# Side-chain requirements of a minibinder against an HTH crp-type protein

A protein surface that mixes hydrocarbon, charged side chains and exposed backbone poses a chemical problem: a binder must cover the nonpolar groups while compensating any polar ones it removes from water. The site studied here, on an HTH crp-type domain-containing protein from Sphingomonadales, was such a surface.

Target sequence: MSSGGTEDGMSQEGITPFLRVLRLILHSFLRQRMAWPGQRPEDMDIAFDIEAMAGTVGLSTGDMAAALDQLTGGGLIFWQNGVLRVMDPDGLVDAARVDPAQLSDWLSN

Starting minibinder, 69 residues: MSANERLKERILRIIEELMERYKDNPPLFKIFNVFYSVFEDPEKLKKMSRESIEELFELFLILVRKIIA

Predicted structure:
Amino acid sequence: MSSGGTEDGMSQEGITPFLRVLRLILHSFLRQRMAWPGQRPEDMDIAFDIEAMAGTVGLSTGDMAAALDQLTGGGLIFWQNGVLRVMDPDGLVDAARVDPAQLSDWLSN
Amino acid sequence: MSANERLKERILRIIEELMERYKDNPPLFKIFNVFYSVFEDPEKLKKMSRESIEELFELFLILVRKIIA
Repeated sequence: MSSGGTEDGMSQEGITPFLRVLRLILHSFLRQRMAWPGQRPEDMDIAFDIEAMAGTVGLSTGDMAAALDQLTGGGLIFWQNGVLRVMDPDGLVDAARVDPAQLSDWLSN
Repeated sequence: MSANERLKERILRIIEELMERYKDNPPLFKIFNVFYSVFEDPEKLKKMSRESIEELFELFLILVRKIIA
């Protein structure tokens, strides 16, 4: 049973485009962090092709840009000029509502 | 032994205890094993500052808190 409404885009049963954005960012961060563990998170700039990423999560490029601006304003990321930096890994992990099985698959591949 | 090596050894022991505790939970065990492998890998670690080692372990703890309810 959903925890309330179906209108906030984060139902108990479904994956919303906004949740997919959060998970895409977290997945990219984890892959880069594990591939180059000597790189500090504050220096880790993730190249982000906004058109490709918008297509992956089912958003227009404009809606993706708005989502990234919202996440930047909320302090989770910094997004500018095609470059993404994770500013609050704890908040990002919490907001992405990680699933241990999914996380295991991401880290194993 | 250097301070970085002592830190790595402590981290590895913590992860080993989690792997033993959750050996019958495949998703959790796999997650812990991935991090163990990074901290155990001398090629990856020789390129890490102490701060990077601490930051990677902090990420591990963040993930652990969220996945162990």

All structures and effects on binding described here were predicted by computation, not measured. Each variant was built from the current lead, the best design up to that point, and compared with it.

## Helix 4 and neighbouring helix 3

The first variant changed binder isoleucine 62 to leucine and leucine 63 to phenylalanine. Ile62 had rested against target Asp90 and Val93, and Leu63 against Val93 and Leu103. With both mutations applied, predicted binding was greatly reduced. No reliable complex emerged; crowding near target Val93 was plausible, but neither mutation could be blamed alone.

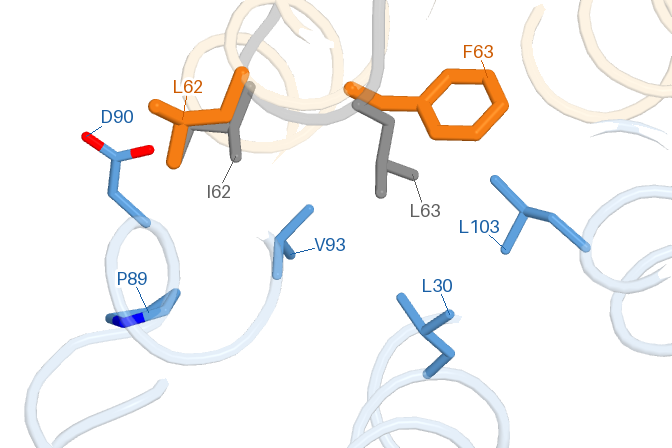
Isoleucine 62 to leucine and leucine 63 to phenylalanine, superimposed on the earlier pose, with old side chains gray, new ones orange and target residues, including Asp90, Val93 and Leu103, blue. Throughout, dashed lines are the polar contacts of just the one model drawn; the description keeps to bonds found in a majority of the models.

In binder helix 3, lysine 47 to alanine shortened a residue that only grazed target Gly38. Introducing it sharply lowered predicted affinity and left the binding mode uncertain. So marginal a contact did not explain the loss.

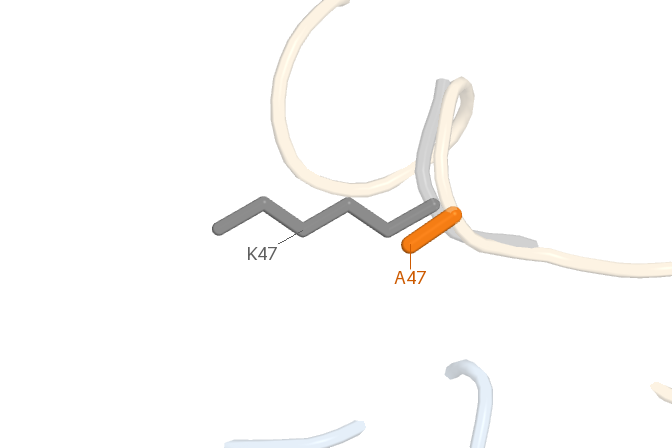
Lysine 47 to alanine, with no target residue near enough to draw.

Serine 52 to threonine altered a helix 4 residue that lay against target Gly38 and formed hydrogen bonds with its backbone and with Arg33. The model left the current lead as much the better binder. The variant could not be placed reliably, perhaps because threonine's extra methyl group fitted poorly beside the target loop.

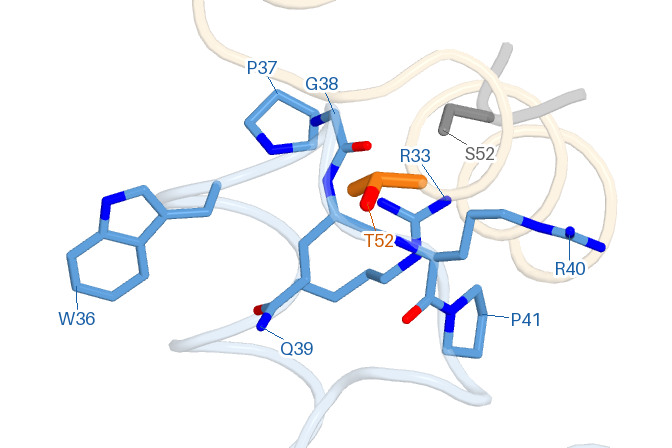
Serine 52 to threonine, superimposed on the earlier pose beside target Arg33, Pro37 and Gly38.

Glutamate 55 to serine removed a binder side chain that paired with target Arg40 and touched Pro41. In terms of predicted binding, this was a large improvement, and it was carried forward. Ser55 formed a hydrogen bond with target Arg33. A small neutral residue may have cost less to desolvate than glutamate, outweighing the lost salt bridge.

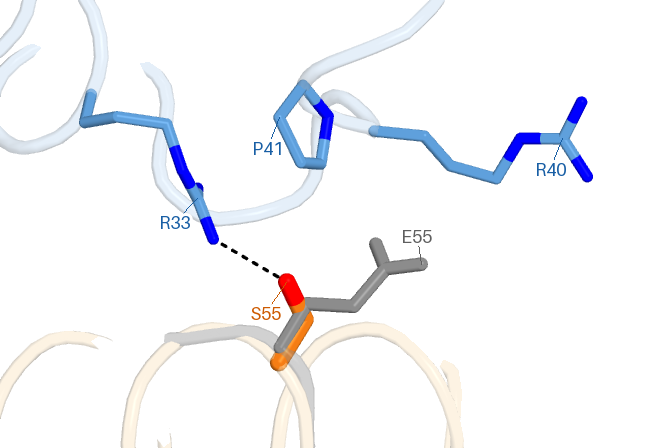
Glutamate 55 to serine, with target Arg33, Arg40 and Pro41.

## The polar margins and the target loop

The next variant combined lysine 30 to asparagine with lysine 66 to arginine. Binder Lys30 had scarcely reached target Ser104 and Ser108, while Lys66 lay against Val93 and Asp94. With the pair applied, modelled binding was enhanced, and both entered the current lead. Asn30 hydrogen-bonded to both serines and the Ser104 backbone; Arg66 kept the packing and formed salt bridges with target Asp90 and Asp94. Amide and guanidinium groups can each engage several partners, so either mutation might have supplied the gain.

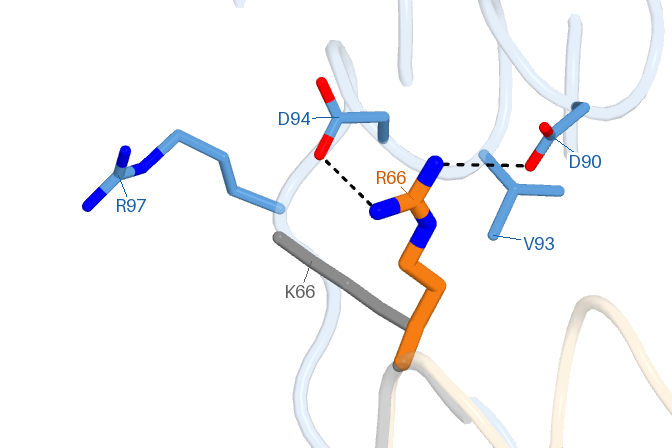
Lysine 66 to arginine, with target Asp90, Val93, Asp94 and Arg97.

Serine 52 to threonine recurred in this background, where the binder's serine still touched target Gly38 and bonded to its backbone. The mutation lowered computed affinity steeply. Again no dependable pose resulted, suggesting that the new polar contacts could not offset a disturbance at the loop.

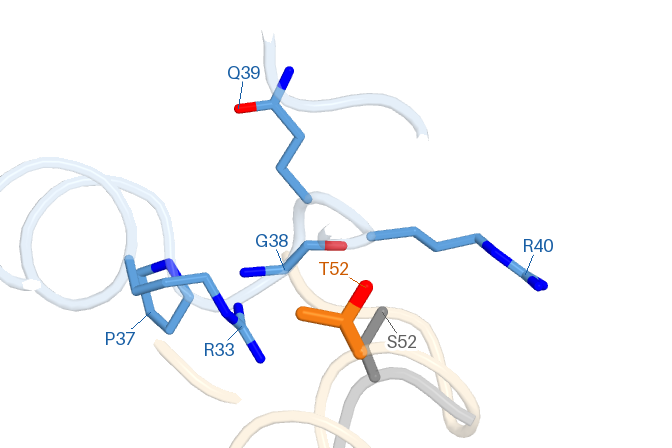
Serine 52 to threonine, overlaid on the earlier pose near target Pro37, Gly38 and Gln39.

## Around target Phe29 and Arg33

Leucine 59 to phenylalanine enlarged a binder residue seated against target Phe29, Leu30 and Arg33. The variant was predicted to outperform the current lead, and replaced it. Phe59 contacted Phe29 and Leu30 but no longer Arg33, which also lost its hydrogen bond with binder Ser55. The aromatic ring probably covered the nonpolar patch well enough to repay those losses.

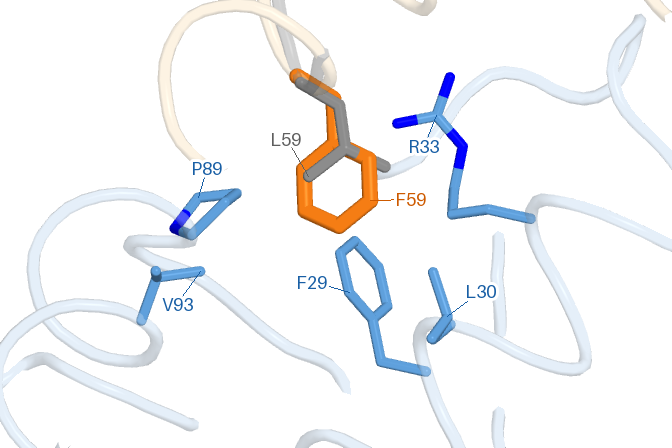
Leucine 59 to phenylalanine, with target Phe29, Leu30 and Arg33.

Serine 52 to threonine was then made alongside Phe59, with the serine's contacts to target Gly38 unchanged. For predicted binding it was a step backward, though a smaller one than before. Thr52 still touched Gly38 but lacked the backbone hydrogen bond, supporting the inference that branching kept the hydroxyl from its partner.

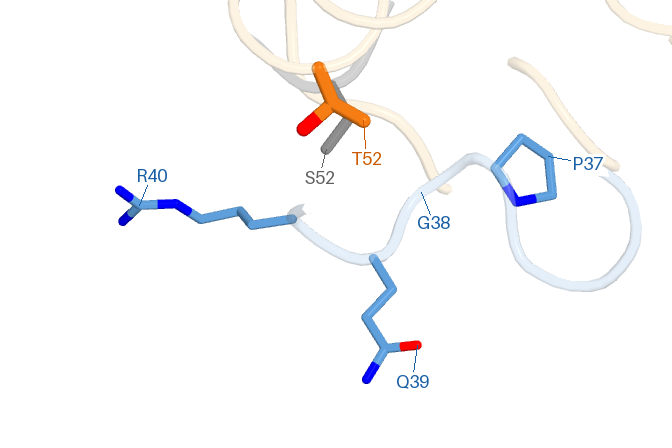
Serine 52 to threonine, with target Pro37, Gly38, Gln39 and Arg40.

Elsewhere, on binder helix 2, asparagine 33 to aspartate added charge at a position with no persistent target contact. With it applied, modelled binding was roughly maintained, and the mutation was not adopted. Asp33 likewise found no steady partner. Binder Ser55 regained its bond to target Arg33, while binder Arg66 lost its hold on Asp90 and Asp94 and touched Arg97 instead; these shifts may have cancelled.

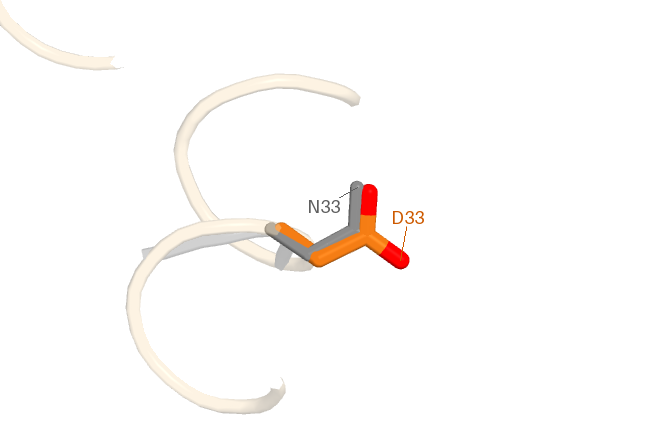
Asparagine 33 to aspartate, with no target residue within drawing range.

Leucine 56 to serine replaced a binder side chain that only brushed target Arg33 and Pro37. Introducing it greatly lowered expected affinity. Ser56 hydrogen-bonded to Arg33 and the Pro37 backbone, and binder Lys44 gained contact with Pro37, but binder Leu63 parted from target Leu103. The leucine's bulk may have supported helix 4 in a way that hydrogen bonds could not replace.

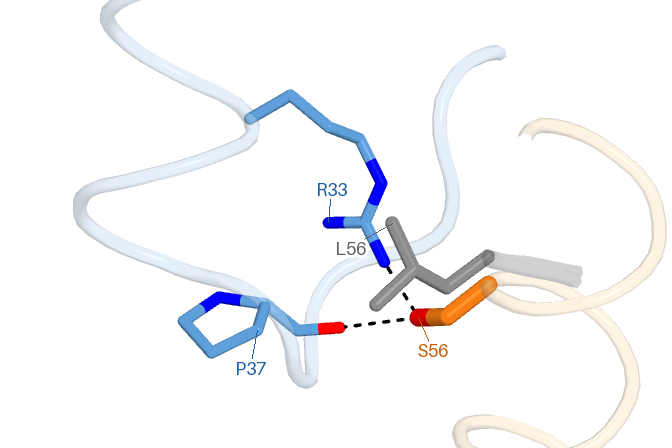
Leucine 56 to serine, with target Arg33 and Pro37.

## The Pro100 and Leu103 surface and outlying positions

Leucine 28 to isoleucine moved the branch point of a binder residue resting on target Pro100. The current lead remained by far the better predicted binder. Ile28 still met Pro100, but binder Asn30 lost its bond to the target Ser104 backbone. Branching nearer the main chain may have shifted helix 2.

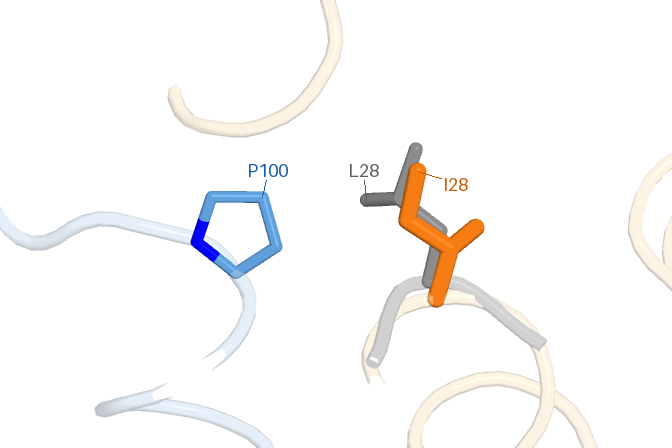
Leucine 28 to isoleucine, with target Pro100.

Leucine 63 to methionine lengthened a binder side chain lying against target Val93 and Leu103. In terms of computed binding, it was a step backward. Met63 kept both contacts and also reached target Leu30, so the loss perhaps reflected the cost of ordering a flexible chain, or a poorer fit.

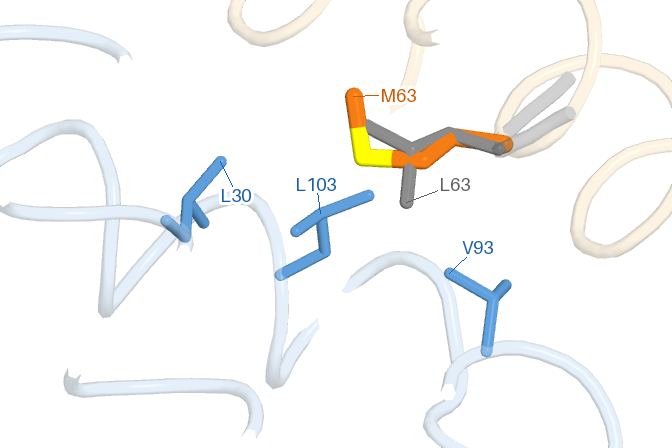
Leucine 63 to methionine, with target Leu30, Val93 and Leu103.

Isoleucine 53 to glutamine and isoleucine 68 to leucine jointly changed binder residues that had no lasting contact with the target. With both applied, predicted binding fell steeply, and no trustworthy complex was obtained. The contacts offered no explanation, although an effect on the binder's own fold was possible.

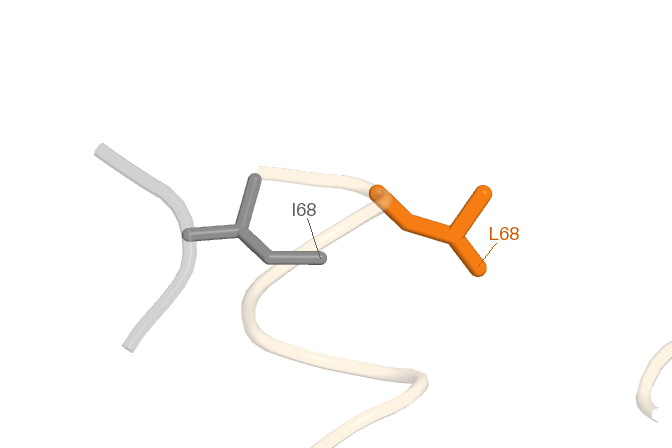
Isoleucine 68 to leucine, overlaid on the earlier pose, with no target residue close enough to show.

Valine 34 to glutamine was paired with isoleucine 67 to valine; these binder residues had touched target Leu107 and Leu103, respectively. Introducing both kept predicted affinity about level, and neither was retained. Gln34 still lay on Leu107, Val67 met target Pro100 instead of Leu103, and binder Lys44 reached target Pro37. Glutamine's methylene groups and the smaller valine apparently preserved enough nonpolar contact.

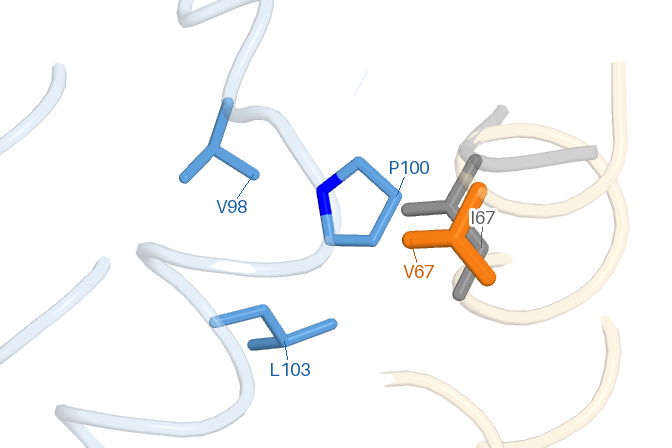
Isoleucine 67 to valine, with target Val98, Pro100 and Leu103.

## The aromatic contacts

Phenylalanine 35 to alanine removed the binder ring that lay against target Met34. The model made the current lead much the stronger binder. The variant had no well-defined pose, plausibly because the missing ring left a cavity at the interface or within the binder.

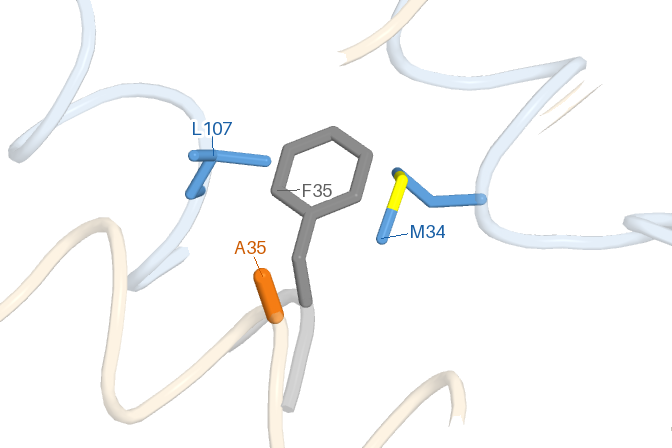
Phenylalanine 35 to alanine, superimposed on the earlier pose near target Met34 and Leu107.

Valine 34 to glutamine was also combined with phenylalanine 59 to leucine. Binder Val34 had contacted target Leu107, and Phe59 had covered Phe29 and Leu30. For predicted binding, the pair was a large step backward, and no reliable arrangement emerged. The earlier variants cast suspicion on the loss of the ring, but designs with Leu59 had formed modelled complexes, so glutamine may have contributed.

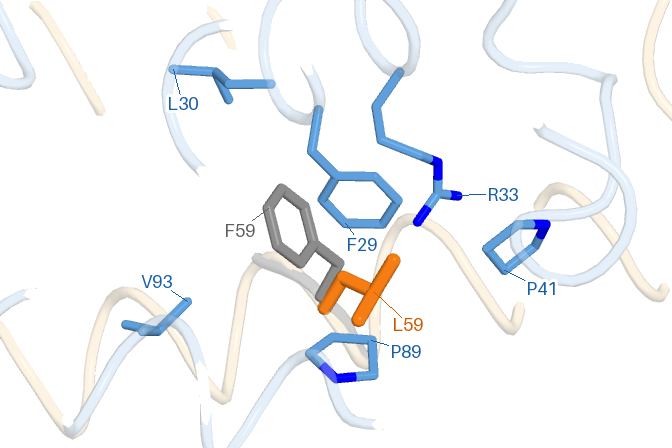
Phenylalanine 59 to leucine, overlaid on the earlier pose near target Phe29, Leu30 and Arg33.

## The interface as a whole

The best design carried glutamate 55 to serine, lysine 30 to asparagine, lysine 66 to arginine and leucine 59 to phenylalanine. It was predicted to bind far better than the starting design, through a confidently modelled interface.

Final sequence: MSANERLKERILRIIEELMERYKDNPPLFNIFNVFYSVFEDPEKLKKMSRESIESLFEFFLILVRRIIA

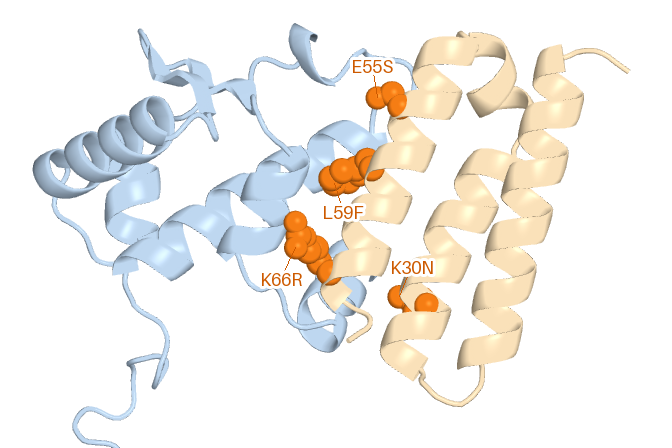
The final complex, with the target pale blue, the binder pale orange and side chains that differ from the start as orange spheres.

The predictions favored a nonpolar face built from binder helices 2 and 4. It placed aromatic Phe59 on target Phe29 and Leu30, and Phe35 on target Met34. Aliphatic binder residues Leu28, Ile31, Leu63 and Ile67 covered the target surface formed by Val93, Pro100, Leu103 and Leu107. Around this face, the preferred binder residues were polar: unbranched Ser52 at the target Gly38 backbone, small neutral Ser55 and, tested only together, Asn30 beside the target serines and Arg66 beside its aspartates.

The predictions disfavored β-branching at binder positions 28 and 52, methionine at 63, and the truncation of Phe35, Lys47 or Leu56. Additional contacts did not by themselves improve modelled binding, and residues that hardly met the target could not be assumed free to change.